Tuning a minibinder against a STAS/SEC14 domain-containing protein

The target is a STAS/SEC14 domain-containing protein from Flavobacteriaceae.

Target sequence: MSNFLEQYSCKARHNFEFGIVRFYEDFLITELKEGACFNINDAYKISKLIPDYFQDRPFGYISNRINSYAVTPTDYLKIKEVFPTINSLAAVIHSSMQKSVIEIENSFLENQILDFDNLEDAIKWTKLKLKEKNN

Starting minibinder sequence: NKKFKKKNYSDLEVKGFAKTMNQAIELLDDYPELIAKFVEIIIKPIEEAENPSKLQIEISIKQIKKLLELAKKTGNKKAEKLAKKALKILKKLQ

The two are predicted to dock like this:
Amino acid sequence: MSNFLEQYSCKARHNFEFGIVRFYEDFLITELKEGACFNINDAYKISKLIPDYFQDRPFGYISNRINSYAVTPTDYLKIKEVFPTINSLAAVIHSSMQKSVIEIENSFLENQILDFDNLEDAIKWTKLKLKEKNN
Amino acid sequence: NKKFKKKNYSDLEVKGFAKTMNQAIELLDDYPELIAKFVEIIIKPIEEAENPSKLQIEISIKQIKKLLELAKKTGNKKAEKLAKKALKILKKLQ
């Protein structure tokens, strides 16, 4: 599955304390560290880079949840403030407990997170959503 | 989305879920209609685990007790019944 990404040009890879963020032409992929607690301050660190890669264009956000970590549900109430140009939010899950975490998150996000079993499907859906926006 | 088949969860998975759920419970004073749903979200991983750990069981009992108290406080009889049922299941697993 990681070889699927070879068809997309990775513009940059950023190493943060909480994990890795990879920027592509019109989407990003996060992979958070085992045991991280991802909060709004961490999200703002990503947000500061959005103008450098996407300017004011819509972009896709893909959370590839290869590790176990905690999220802060109250911060999802502010997602459009943090990412004004976010077009879609996908999660790639690798365990049924991650599905349970997404159910918690979607209770406060009006089901905005769509989960996928693999990265390929998440990217395909993200690209489709971007095409719908540009029409 | 196909369900993943996971027989047992690691302590890191359990702690990550637990931390997220604890923070979400703090919001349920403002979302009492979600109490029953959150009881189900807590018990589902226990039912899916082949041999749930002592840590997972202990954390889940504590969380369900909080949800039971909130269900009583808000008059949510459906959530109250579900939380009591979930506690019976969890206490048998101790």

All structures and outcomes here are computed predictions, with no experiment to confirm them.

1. The first mutant changes binder Phe4 to Asn, Tyr31 to Trp and Pro45 to Trp. Loop residues Phe4 and Tyr31 lie against target Ile93 through Ser96 and Phe108, respectively, while Pro45 in helix 2 meets target Met97. Once these substitutions are introduced, the predicted interaction weakens. Trp31 keeps the Phe108 contact, but Asn4 finds no lasting partner and Trp45 only grazes Met97. Lost packing is a plausible cause, and the starting design remains the parent sequence.

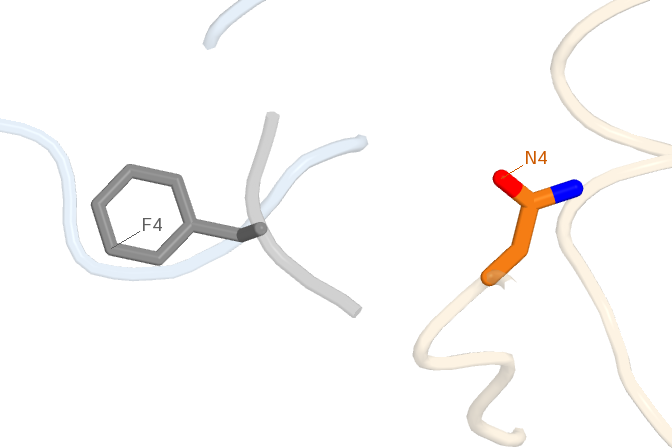
Phe4 to Asn, with the old binder laid onto the new pose, the old side chain gray and the new one orange; target residues, otherwise blue, are too distant to appear. Each close-up shows one of several predicted models, with close polar atoms joined by dashes; a bond that most other predictions lack is treated as absent in the text.

2. Binder Phe4 goes to Leu, Glu13 to Val and Thr20 to Tyr. Phe4 covers target Ile93 through Ser96. In helix 1, Glu13 hydrogen-bonds to target Ser95, and Thr20 to the target backbone at Val71. In this variant, predicted recognition of the target is far poorer than in the parent sequence. Both bonds vanish, as does the packing at position 4. Tyr20 spreads across target Ala70, Val71, Pro73, Val101 and Ile104, apparently without making up for those losses.

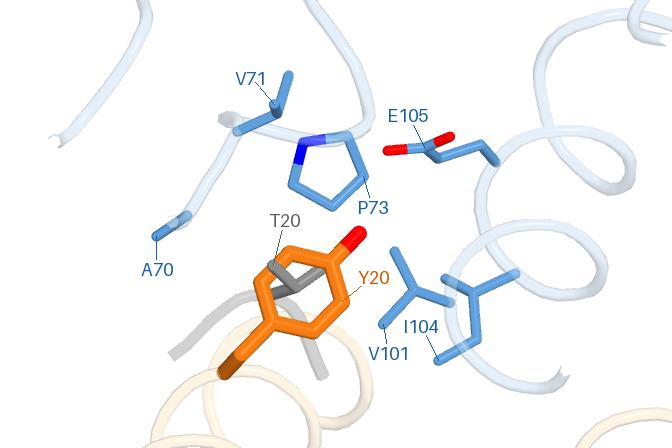
Thr20 to Tyr, with target Ala70, Val71, Pro73, Val101 and Ile104.

3. This mutant changes binder Lys7 to Glu, Pro45 to Ala and Glu48 to Asn. Loop residue Lys7 has no stable partner, while in helix 2 Pro45 touches target Met97 and Glu48 hydrogen-bonds to target Ser96. The variant shows improved predicted binding and becomes the parent sequence. Glu7 bonds to both the side chain and backbone of Ser96, Asn48 rests against that serine, and Ala45 skims target Met97 and Ser100. The new bonds may help, as may removing a proline from a helix, but their effects cannot be separated here.

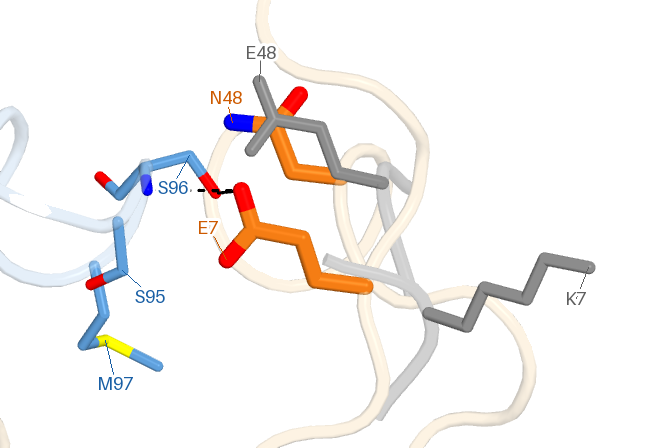
Lys7 to Glu and Glu48 to Asn, with target Ser95, Ser96 and Met97.

4. Binder Lys19 goes to Ile and Leu27 to Met in helix 1, and Phe38 to Asn in helix 2. Lys19 contacts target Cys37 and Ala70, Leu27 meets target Pro73, Thr74 and Phe108, and Phe38 covers target Ser107 and Phe108. The model says these substitutions weaken the interface. Ile19 retains only Ala70, Met27 only Thr74, and Asn38 hardly reaches the target. Binder Lys37 also loses its hydrogen bond to Ser107. Trading an aromatic ring beside Phe108 for a small polar group probably contributes.

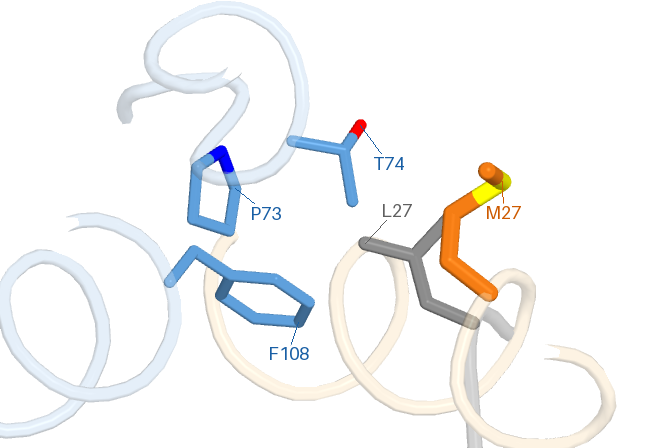
Leu27 to Met, with target Pro73, Thr74 and Phe108.

5. The substitutions are binder Tyr9 to Leu and Phe17 to Ile. Loop residue Tyr9 hydrogen-bonds to target Ser96 and leans on Met97, while Phe17 in helix 1 sits among target Met97, Ser100, Val101 and Ile104. What this pair does to predicted binding is reduce it sharply. Leu9 touches target Ser95 and Met97, Ile17 reaches only target Met97 and Gln98, and binder Glu7 loses its bond to the Ser96 backbone. The branched side chains seem to be poor stand-ins for rings along this target helix.

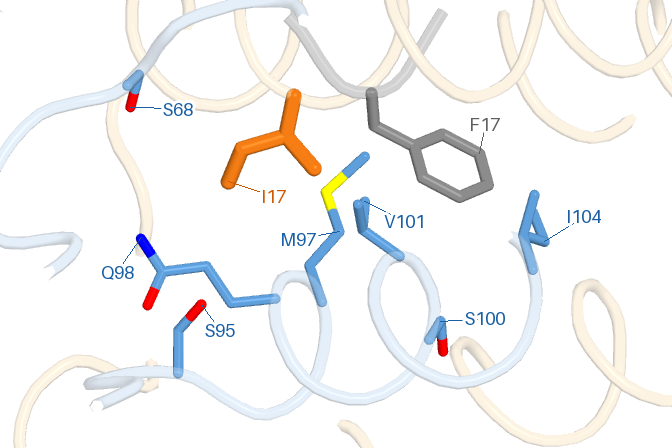
Phe17 to Ile, with target Met97, Gln98, Ser100, Val101 and Ile104.

6. Binder Leu12 goes to Asn, Ala24 to Gly and Ile41 to Ser. In helix 1, Leu12 touches target Glu34, and Ala24 target Pro73 and Phe108. Ile41 in helix 2 meets target Glu103 and Ile104. Once these changes are made, the modelled interaction weakens. Asn12 gains a hydrogen bond to Glu34, but Gly24 merely brushes Pro73 and Ser41 keeps only Ile104, which slips away from binder Phe17 and Thr20. Thinner hydrophobic packing probably outweighs the new bond.

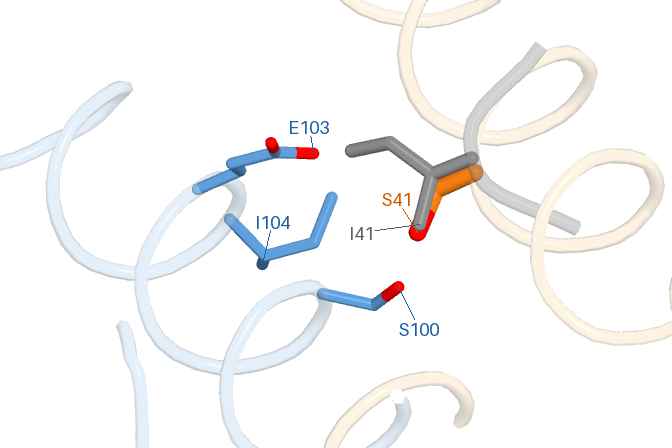
Ile41 to Ser, with target Ser100, Glu103 and Ile104.

7. This mutant changes binder Glu13 to Ser and Ala24 to Lys. Glu13 bonds to target Ser95, and the Ala24 methyl group nestles against target Pro73 and Phe108. In this variant, computed recognition is much poorer than in the parent sequence. Ser13 bonds to target Ser68 instead, and Lys24 bonds to the target's Val71 backbone while binder Thr20 loses its hold there. A long, charged side chain may fit badly in this nonpolar spot, though the lost Ser95 bond could also matter.

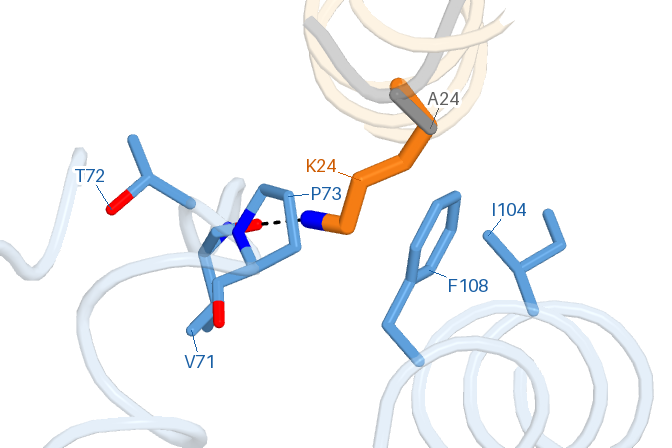
Ala24 to Lys, with target Val71, Pro73, Ile104 and Phe108.

8. Binder Tyr9 goes to His and Glu13 to Tyr. Tyr9 bonds to target Ser96 and touches Met97, while Glu13 bonds to target Ser95. The variant shows reduced predicted binding. His9 preserves the contacts of the old tyrosine, whereas Tyr13 lies against target Ser68, Met97 and Gln98 without the Ser95 bond. Binder Glu7 also loses packing against Ser95 and Ser96. Position 13 looks the likelier cause, although neither substitution is tested alone.

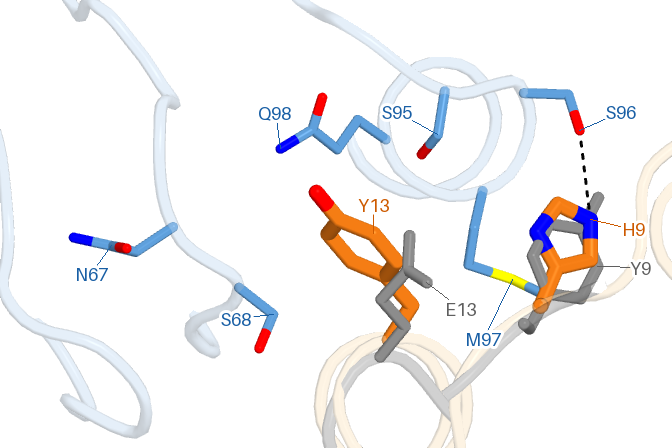
Glu13 to Tyr and Tyr9 to His, with target Ser68, Ser95, Ser96, Met97 and Gln98.

9. Binder Tyr9 goes to Phe and Gly16 to Met. Tyr9 engages target Ser96 and Met97, while Gly16 in helix 1 scarcely reaches target Tyr69 and Ala70. The model says this pair strengthens the interface, and both substitutions join the parent sequence. Phe9 gives up the Ser96 hydrogen bond but keeps a ring on Met97, and Met16 settles against target Gly35, Ser68 and Tyr69. The flexible methionine plausibly fills space that glycine leaves empty beside these target loops.

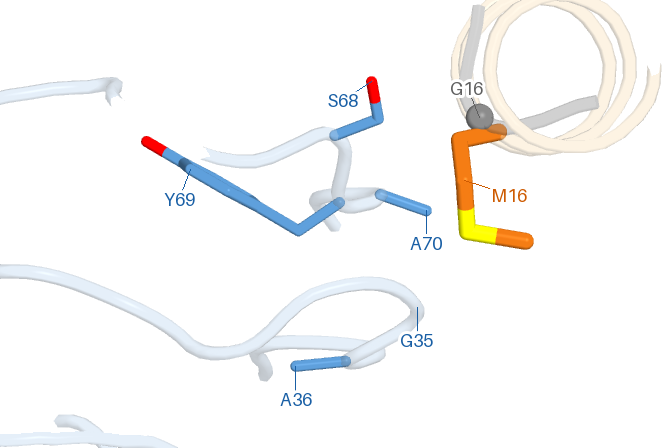
Gly16 to Met, with target Gly35, Ser68, Tyr69 and Ala70.

10. The substitutions are binder Glu13 to Tyr and Thr20 to Phe. Glu13 now touches target Ser68 and Met97 besides bonding to Ser95. Thr20 bonds to the target's Val71 backbone and contacts Pro73 and Ile104. What this mutant does to expected binding is reduce it greatly. Tyr13 hydrogen-bonds to target Ser95 and Gln98, and Phe20 reaches target Pro73, Val101, Ile104 and Glu105. However, the Val71 bond is gone and binder Phe17 loses Ile104. As in mutant 2, a bulky ring seems a poor replacement for threonine, though position 13 changes both times.

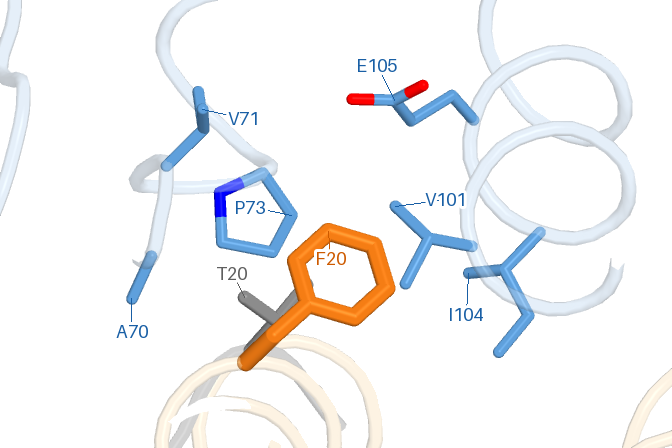
Thr20 to Phe, with target Val71, Pro73, Val101, Ile104 and Glu105.

11. Binder Leu28 goes to Ala in helix 1 and Leu34 to Val in helix 2. Leu28 grazes target Phe108, and Leu34 rests on target Ser107 and Phe108. Once both are introduced, the predicted interaction persists almost unaltered, and the parent sequence stays. Ala28 makes no lasting contact, Val34 just brushes Ser107, and binder Tyr31 loses Phe108. This packing appears dispensable, perhaps because binder Phe38 still covers the same patch.

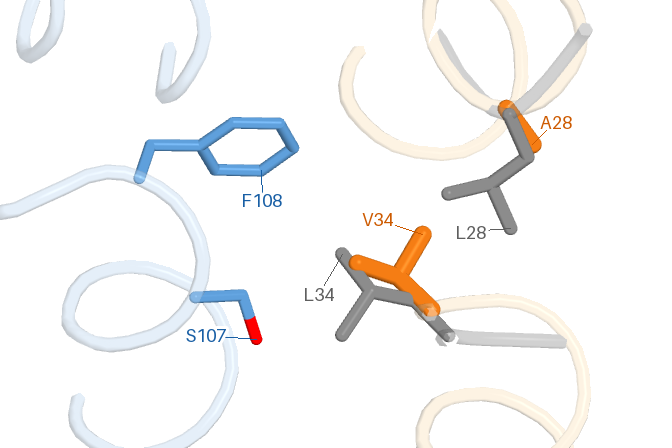
Leu34 to Val and Leu28 to Ala, with target Ser107 and Phe108.

12. This mutant changes binder Phe9 to Ala, Phe17 to Arg and Ile41 to Tyr. Both phenylalanines touch target Met97, Phe17 also meets target Ser100 and Ile104, and Ile41 contacts target Glu103 and Ile104. In this variant, modelled recognition is far poorer than in the parent sequence. Arg17 hydrogen-bonds to Ser100, and Tyr41 to target Ser107 and the Glu103 backbone. Yet Ala9 hardly reaches Met97, and Arg17 misses Ile104. The added polar bonds apparently cannot replace hydrophobic coverage.

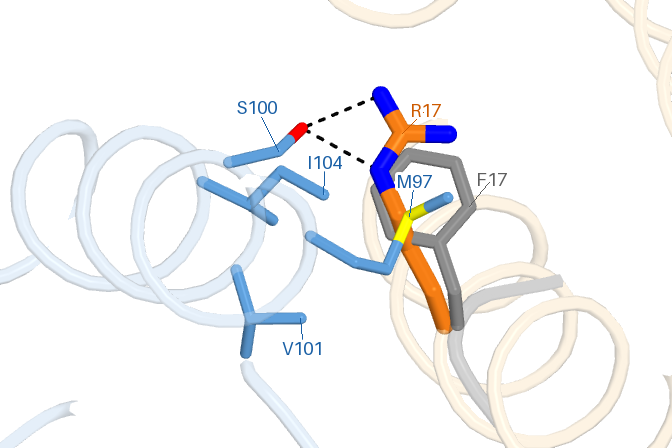
Phe17 to Arg, with target Met97, Ser100, Val101 and Ile104.

13. Binder Phe9 goes to Asp and Phe17 to Arg, replacing the rings that share target Met97. The variant shows greatly reduced predicted binding. Asp9 only skims target Ser95 and Met97, Arg17 lies against target Met97 and Val101, and binder Glu7 loses its bond to the target's Ser96 backbone. With binder Ile41 unchanged this time, the two ring replacements suffice for a large loss, probably because charged groups suit this nonpolar surface poorly.

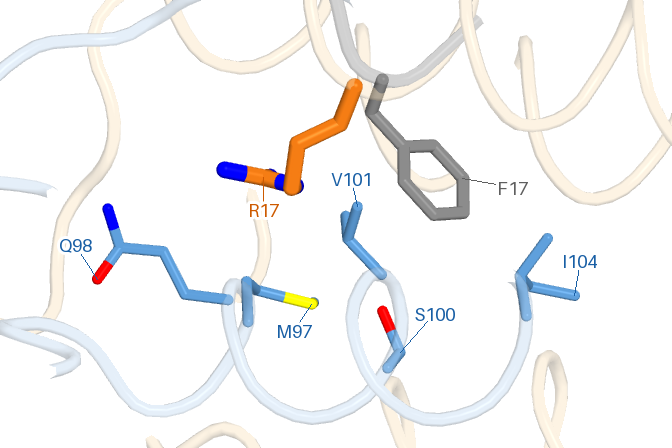
Phe17 to Arg, with target Met97, Gln98, Ser100, Val101 and Ile104.

14. In helix 1, binder Gln23 goes to Lys and Leu27 to Glu. Gln23 hydrogen-bonds to target Thr72, and Leu27 touches target Pro73, Thr74 and Phe108. The model says these substitutions strengthen the interface, so both are carried forward. Lys23 keeps the Thr72 bond, while Glu27 retains only Thr74. The contacts do not explain the gain. Opposite charges one turn apart could stabilize the binder's helix, but that is conjecture.

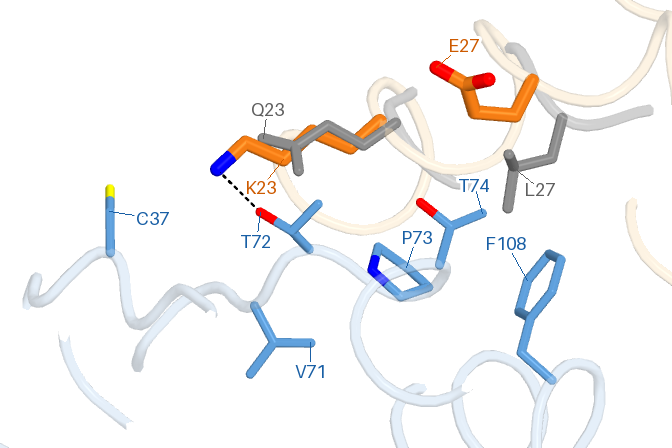
Gln23 to Lys and Leu27 to Glu, with target Thr72, Pro73, Thr74 and Phe108.

15. In the binder's loops, Glu7 goes to Lys and Glu50 to Tyr. Glu7 touches target Ser95 and hydrogen-bonds to Ser96, while Glu50 has no stable target partner. What this pair does to predicted binding is essentially nothing, and neither change is kept. Lys7 merely grazes target His94 and Ser95, and Tyr50 stays disengaged. The Glu7 bonds therefore seem to matter little here, which cautions against crediting them for the gain in mutant 3.

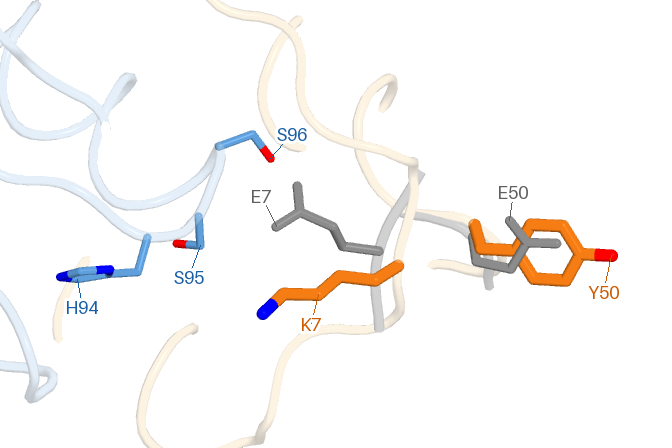
Glu7 to Lys and Glu50 to Tyr, with target His94, Ser95 and Ser96.

16. Binder Lys23 goes to Phe and Asn48 to Ser. Lys23 hydrogen-bonds to target Thr72, and Asn48 rests against target Ser96. Once these substitutions are introduced, the computed interaction stays about the same, and the parent sequence is retained. Phe23 lies against target Val71 and Thr72 without the bond, while Ser48 gains one to Ser96. Either both positions are tolerant or the effects offset each other.

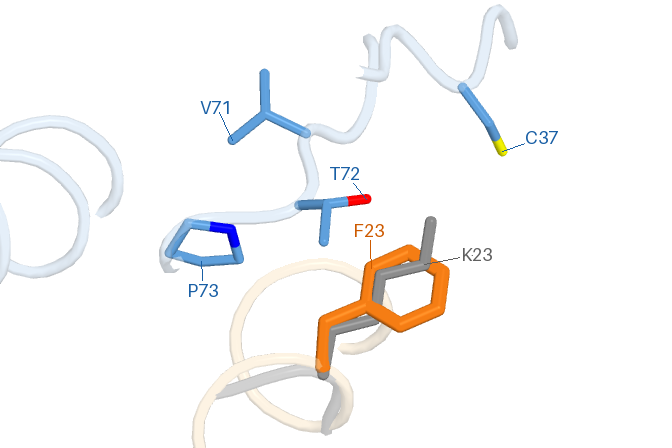
Lys23 to Phe, with target Cys37, Val71, Thr72 and Pro73.

17. This mutant changes binder Glu7 to His and Leu12 to Lys. Glu7 engages target Ser95 and Ser96, and Leu12 touches target Glu34. In this variant, predicted recognition roughly equals that of the parent sequence, which stays in place. His7 contacts Ser95 without bonding to Ser96, again suggesting those bonds are optional. Lys12 lies against Glu34 but forms no salt bridge, which may be why the opposite charge brings no evident benefit.

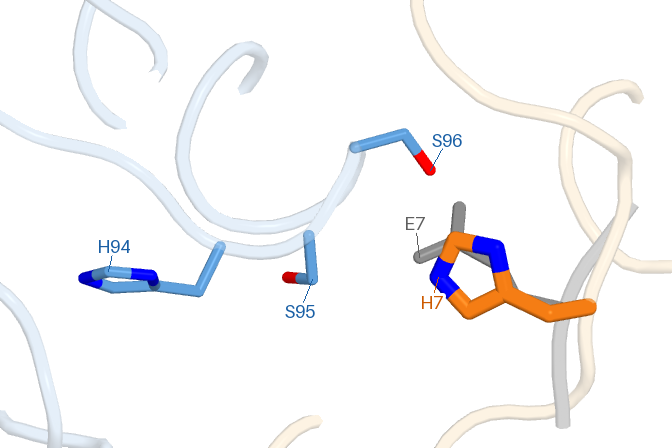
Glu7 to His, with target His94, Ser95 and Ser96.

The best design overall is mutant 14, which carries Lys7 to Glu, Tyr9 to Phe, Gly16 to Met, Gln23 to Lys, Leu27 to Glu, Pro45 to Ala and Glu48 to Asn. Its predicted binding is far better than that of the starting design, and its interface is modelled with confidence.

Final sequence: NKKFKKENFSDLEVKMFAKTMNKAIEELDDYPELIAKFVEIIIKAIENAENPSKLQIEISIKQIKKLLELAKKTGNKKAEKLAKKALKILKKLQ

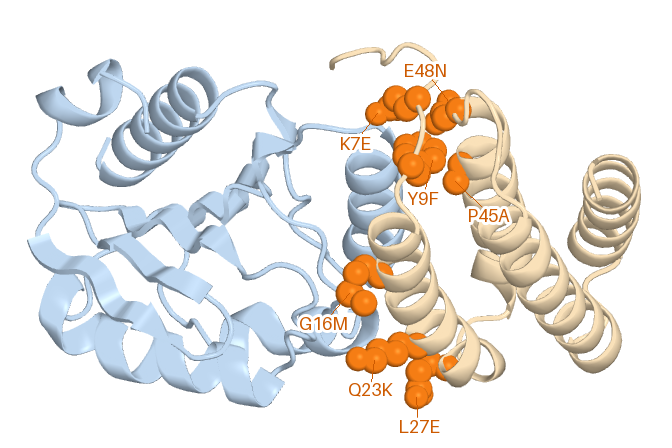
The whole final complex, with the target pale blue, the binder pale orange and side chains that differ from the start as orange spheres.

Because every mutant combines substitutions, the preferences of single positions remain inferences. The predictions chiefly favor hydrophobic cover for the target helix bearing Met97, Ile104 and Phe108. On the binder, that means aromatic rings at 9, 17 and 38, supported by isoleucine at 41. Against the target's loops, they favor phenylalanine at binder position 4, methionine at 16 and a compact alanine at 24. They also favor keeping the hydrogen bonds from binder Glu13 to target Ser95 and from binder Thr20 to the target's Val71 backbone.

Lysine at binder position 23 with glutamate at 27 is favored as a pair, and alanine at 45 accompanies a predicted gain, while positions 7, 28, 34, 48 and 50 appear more forgiving. The predictions disfavor designs that put charge at 9 and 17, a bulky ring at 20, glycine or lysine at 24, or small polar residues at 38 and 41. Above all, they argue against giving up the central hydrophobic packing in exchange for extra hydrogen bonds.